Designing a minibinder for an HxlR-type helix-turn-helix protein

The target is an HTH hxlR-type domain-containing protein from Methanomicrobiales: MTKNTRKHPYHCPVEAAFDRIGGRWKASIIWIIGYGSIRYSKIKDTIPHITAHMLSLQLKSLEEDGLIIRTQYEEIPPRVEYCLTESGLALLPALSTLCDWAAIHYPDQIPAGYVKRNPGGEICSDVLQSCSSGANDQV

The starting binder has 66 residues: QKSLIQQFMEDYLERNPEVKKQFEEYRKKNPGSDDEDIEDFFYNLIFNWGSPEDIEKFYEVLEKEQ

The site combines a helical surface of the target, including Tyr40, Ser41, His53 and Ser56, with strand residues Arg70, Gln72 and Val80 and loops carrying Arg39 and Pro77. The binder meets it mainly through helices 3 and 4.

All structures and binding effects here are computed predictions, and experiments might tell a different story. Each mutant is made from, and compared with, the incumbent, meaning the best design so far.

What does Tyr43Ser do in helix 3? The mutant is predicted to bind far worse. The tyrosine lies against target Tyr40, Ala52, His53 and Ser56 and hydrogen-bonds to His53. With serine, the binder cannot be placed reliably, probably because so small a side chain leaves this patch uncovered.

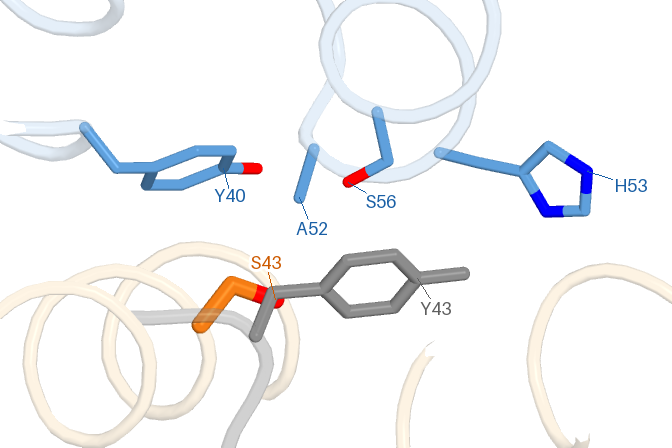
Tyr43Ser, with the old side chain in gray, the new one in orange, and target Tyr40, Ala52, His53 and Ser56 in blue. Dashes in these pictures mark polar contacts in a single prediction; the description keeps to bonds found in a majority of the models.

How does Tyr59Arg fare in helix 4? Predicted binding is sharply reduced, and the binder's position becomes uncertain. Tyr59 rests on target Ser56 and Lys60 and hydrogen-bonds to the Ser56 backbone. Arginine may suffer both from lacking the ring and from bringing positive charge near a lysine.

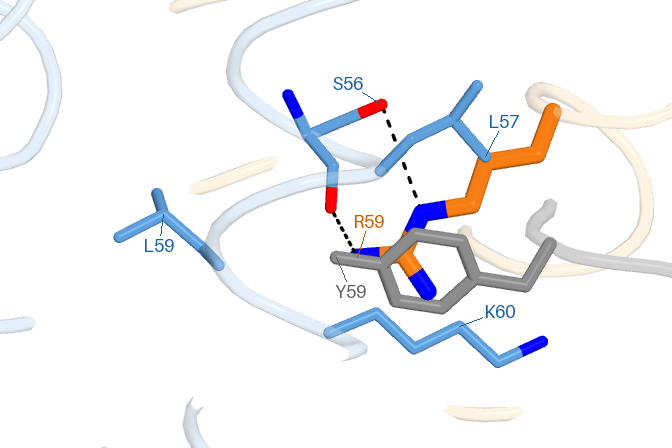
Tyr59Arg beside target Ser56, Leu57, Leu59 and Lys60.

What about Asn48Trp + Gln66Asn? This pair is predicted to bind much worse, with no dependable docking. Asn48, in helix 3, makes hydrogen bonds with target Arg39, Tyr40, Ser41 and Val80, while the terminal Gln66 bonds to target His53. Tryptophan plausibly crowds the network at 48, though the two effects cannot be separated.

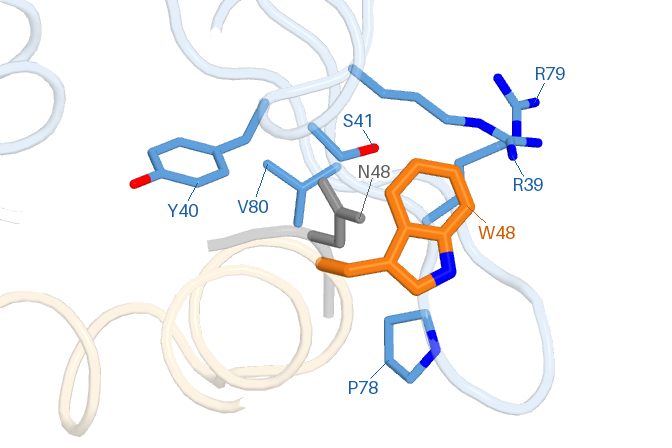
Asn48Trp among target Arg39, Tyr40, Ser41 and Val80.

What happens with Ser51Thr, in the loop between helices 3 and 4? Predicted binding is greatly reduced, and no clear complex emerges. Ser51 only grazes target Arg70 and Gln72, so the contacts do not explain the cost of an added methyl group.

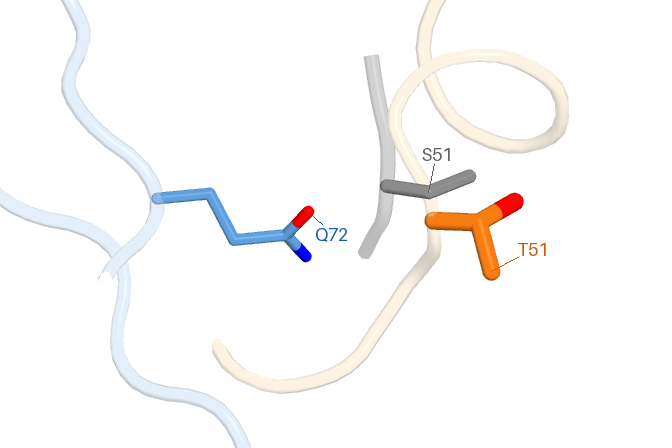
Ser51Thr near target Gln72.

How does Tyr43Arg + Asn44Met + Pro52Ile + Tyr59His compare? It is predicted to bind far worse, and its placement is unreliable. Both interface tyrosines are replaced, along with Asn44, which sits against target Ser41, and Pro52, at the fringe near target Arg70 and Gln72. The earlier single mutations make the tyrosines reasonable suspects.

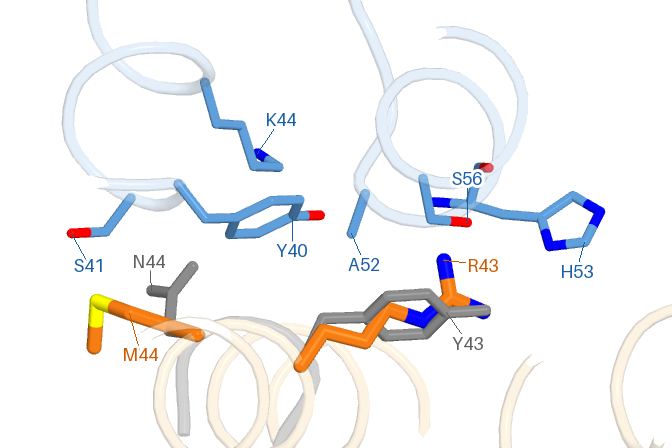
Tyr43Arg + Asn44Met laid onto the incumbent's pose, with target Tyr40, Ser41, Lys44 and His53.

And Asp40Ser + Tyr43Ile + Trp49Tyr + Glu63Leu? Predicted binding is again heavily reduced, leaving no trustworthy view of the new contacts. In the incumbent, Asp40 forms a salt bridge with target Lys44, Trp49 covers target Arg39 and Pro77 through Arg79, and binder Glu63 touches target Met1. Losing the charge at 40 or the ring at 43 could matter, but neither is isolated here.

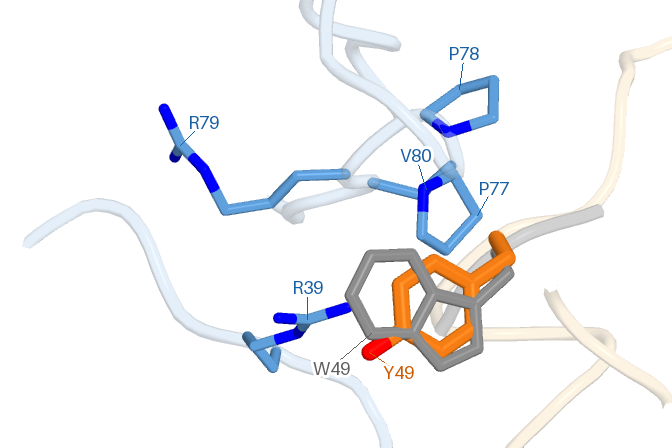
Trp49Tyr beside target Arg39, Pro77, Pro78 and Arg79.

What comes of Phe47Leu + Asn48Trp? The mutant is predicted to bind much worse and finds no convincing position. Phe47 presses against target Tyr40 and Ser56 from helix 3, and leucine offers less surface. Tryptophan at 48 also recurs, adding to the suspicion that it is too bulky.

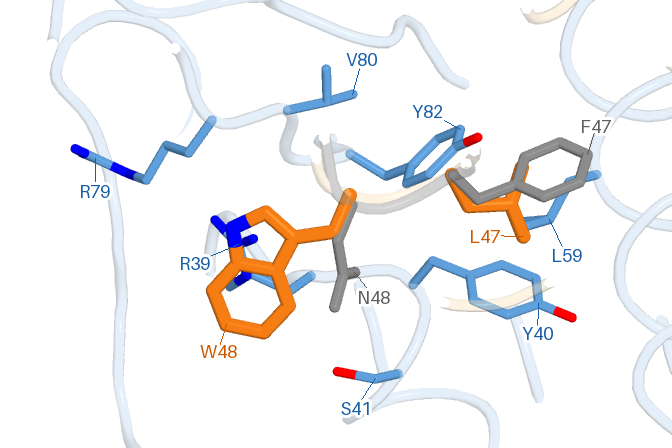
Phe47Leu + Asn48Trp laid onto the incumbent's pose, with target Arg39, Tyr40, Val80 and Tyr82.

What does Tyr43Phe do? Predicted binding is improved, and this mutant becomes the incumbent. Phenylalanine gives up the hydrogen bond to target His53 but still lies against Tyr40, Ala52, His53 and Ser56. The ring therefore seems to be the useful part. A hydroxyl must shed water to enter an interface, and its hydrogen bond may not repay that cost here.

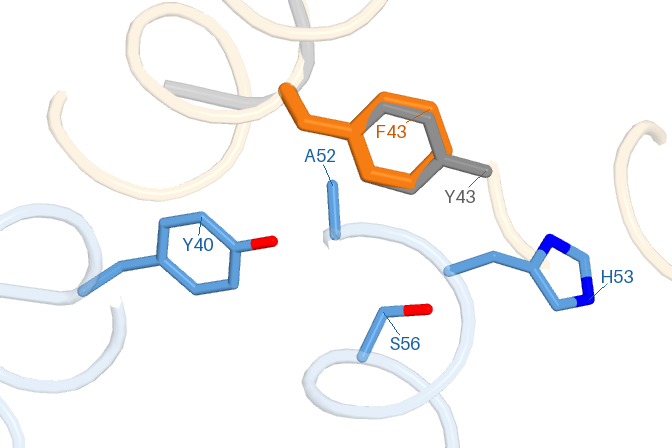
Tyr43Phe against target Tyr40, Ala52, His53 and Ser56.

How about Glu18His + Ile46Val + Asn48Tyr + Pro52Leu? This combination is predicted to bind far worse, with its docking unresolved. Glu18, in helix 2, contacts target Pro77, whereas Ile46 and Pro52 only brush the area around target Arg70. Another large ring at 48 may disrupt the hydrogen bonds there, although the other mutations could contribute.

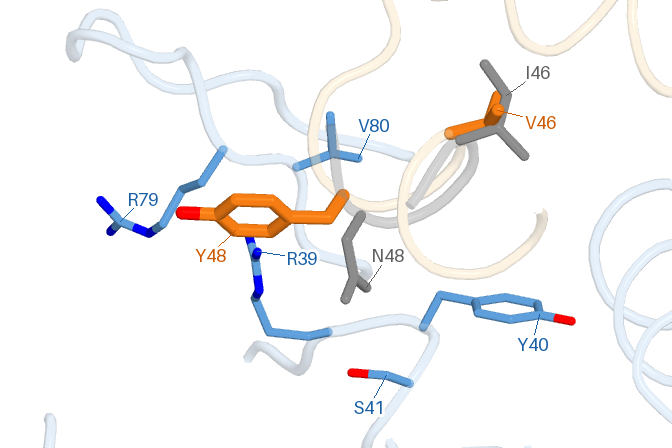
Ile46Val + Asn48Tyr laid onto the incumbent's pose, with target Arg39, Tyr40, Ser41 and Val80.

Where does Glu18Phe + Phe43Ala + Asn48Trp + Tyr59Ser lead? Predicted binding is severely reduced, and the new contacts cannot be read with confidence. Besides changing a neighbor of target Pro77, the mutant strips the rings at 43 and 59 from around target Ser56 and enlarges residue 48. Several losses may be adding up.

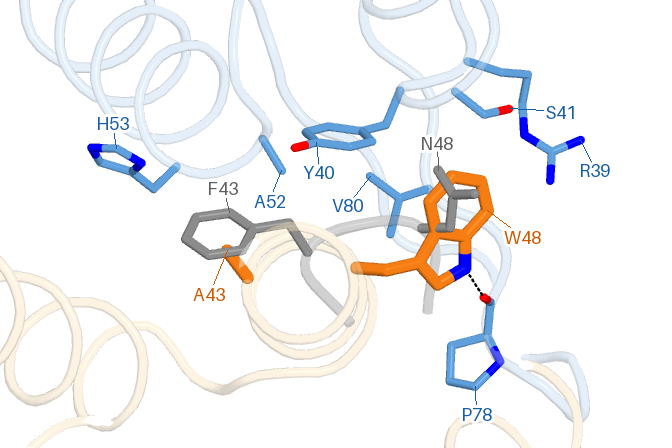
Phe43Ala + Asn48Trp with target Arg39, Tyr40, Ser41, Ala52 and His53.

What is the effect of Asn48Asp + Pro52Arg? The pair is predicted to bind better and is carried forward. Aspartate, nearly the same shape as asparagine, keeps the hydrogen-bond network and adds a salt bridge to target Arg39. Arg52, in helix 4, forms another with target Glu63, and binder Gly50 gains a backbone hydrogen bond to target Gln72. Better charge matching probably helps, but neither mutation can take sole credit.

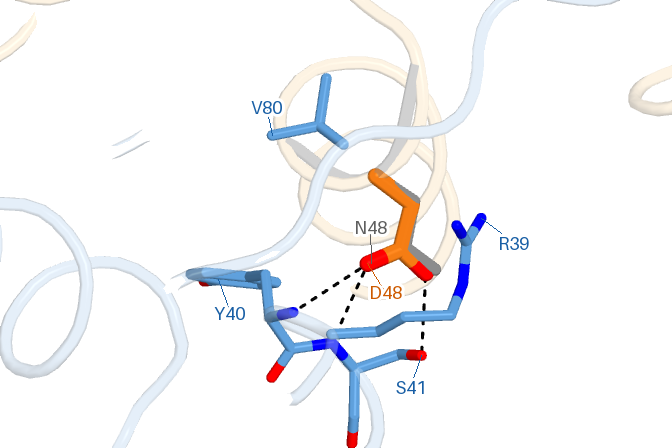
Asn48Asp among target Arg39, Tyr40, Ser41 and Val80.

How does Arg52Lys + Leu62Ala fare? Predicted binding is strongly reduced. Lys52 loses the salt bridge to target Glu63 and merely skims Arg70, while Ala62 lacks the leucine's helix 4 contact with target His53. Backbone hydrogen bonds from binder Asp40 to target Lys44 and from binder Phe47 to target Arg70 also disappear.

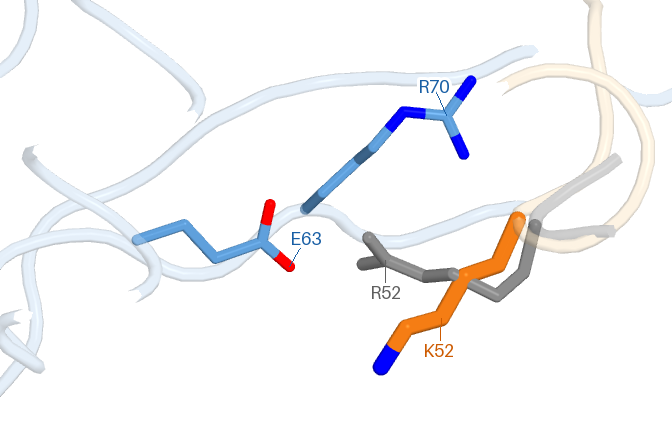
Arg52Lys, from the double mutant, with target Glu63 and Arg70.

What about Arg52Lys alone? Predicted binding is essentially unchanged, so the incumbent stays. The salt bridge and the Phe47 backbone bond vanish here too, which suggests that both are dispensable. That points to Leu62Ala as the costly half of the previous pair, at least alongside Lys52, presumably because alanine cannot reach target His53.

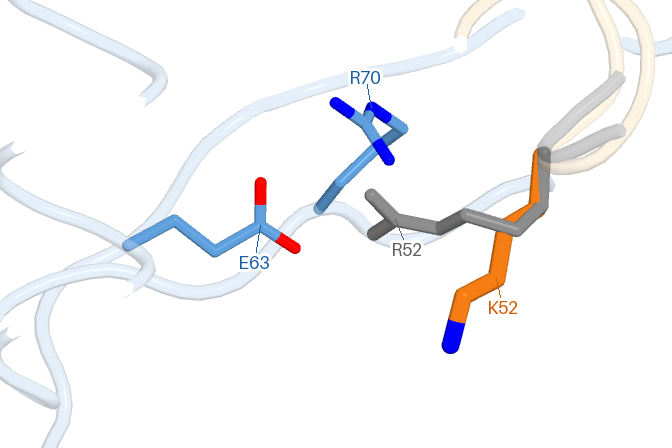
Arg52Lys alone, with target Glu63 and Arg70.

What happens with Trp49Tyr + Gly50Ala + Ser51Asp + Ile55Leu? The mutant is predicted to bind better and takes over as incumbent. Tyr49 stays against target Pro77 and Pro78, gives up Arg79, and now hydrogen-bonds to Arg39. Ala50 keeps a backbone bond to target Arg70 but loses the one to Gln72. Asp51 remains peripheral, Leu55 leans on target Arg70 as isoleucine does, and binder Glu18 gains contact with target Ile76. The tyrosine's new bond may help, but the gain belongs to the set.

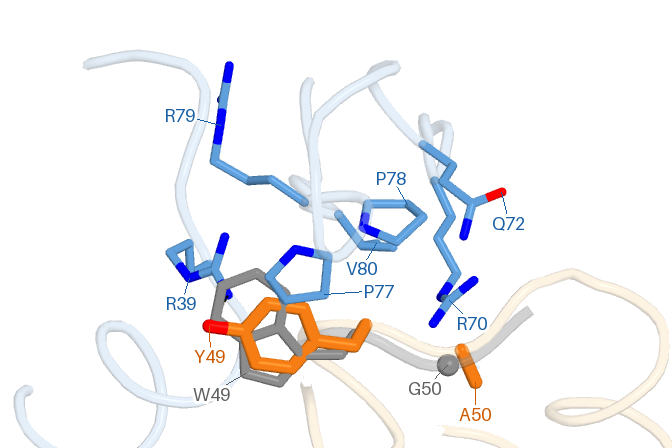
Trp49Tyr + Gly50Ala with target Arg39, Arg70, Gln72, Pro77 and Pro78.

How does Gln22Leu + Tyr49His compare? Predicted binding is about unchanged, and neither mutation is kept. Residue 22, in helix 2, hardly reaches target Pro77 in either form. His49 stays on target Pro77 and trades the hydrogen bond to Arg39 for one to the Pro78 backbone, while binder Gln66 slips off target His53. A smaller polar ring appears acceptable at 49.

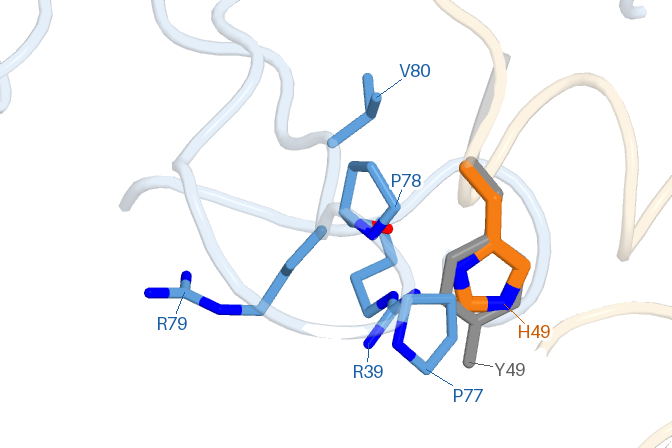
Tyr49His beside target Arg39, Pro77 and Pro78.

What does Phe43Trp + Tyr49Arg do? It is predicted to bind far worse. Of the target patch that phenylalanine covers, Trp43 retains only Ala52, and Arg49 keeps target Pro78 and Gln72 but loses Pro77 and Arg39. Binder Asp40 gains a hydrogen bond to the target Ala52 backbone, but it and Asn44 lose theirs to target Lys44, and binder Glu18 leaves target Ile76. An oversized ring at 43, positive charge near target Arg39, or both may be shifting the interface.

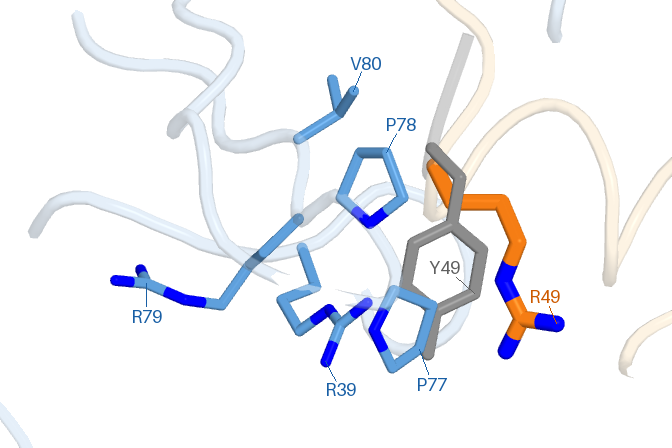
Tyr49Arg beside target Arg39, Pro77, Pro78 and Arg79.

The best design carries Tyr43Phe + Asn48Asp + Trp49Tyr + Gly50Ala + Ser51Asp + Pro52Arg + Ile55Leu. It is predicted to bind far better than the start, with a confidently modelled interface.

Its sequence is: QKSLIQQFMEDYLERNPEVKKQFEEYRKKNPGSDDEDIEDFFFNLIFDYADREDLEKFYEVLEKEQ

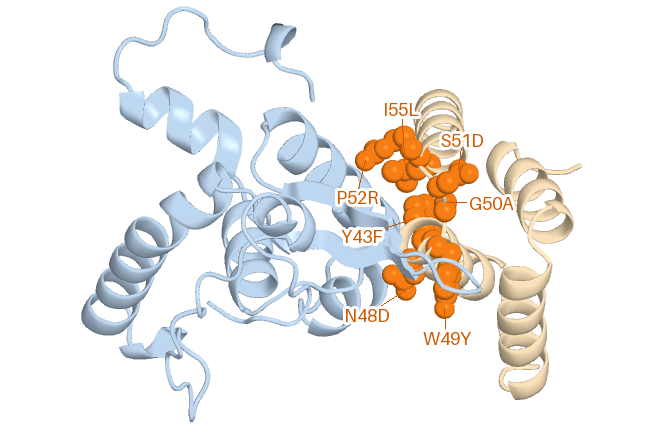
The final complex, with the target in pale blue, the binder in pale orange, and side chains that differ from the start as orange spheres.

Against this target, the predictions favor aromatic and nonpolar cover for the helical surface around Tyr40, His53 and Ser56. The binder supplies it with Phe43, Phe47, Tyr59 and Leu62, and the evidence is most direct at 43 and 59. Beside target Arg39, they favor a compact hydrogen-bonding residue at binder position 48, aspartate in the best design, followed by a ring such as tyrosine or histidine at 49 against the target's prolines. Binder Asp40 and Arg52 add complementary charges, though the salt bridge from 52 appears optional.

The predictions argue against serine at 43 and arginine at 59. Less directly, since these come with other mutations, they also disfavor tryptophan at 43, large rings at 48, arginine at 49 and alanine at 62. The binder's loop deserves care too: position 51 accepts aspartate as part of a set, yet threonine there sharply reduces predicted binding, even though the position scarcely meets the target.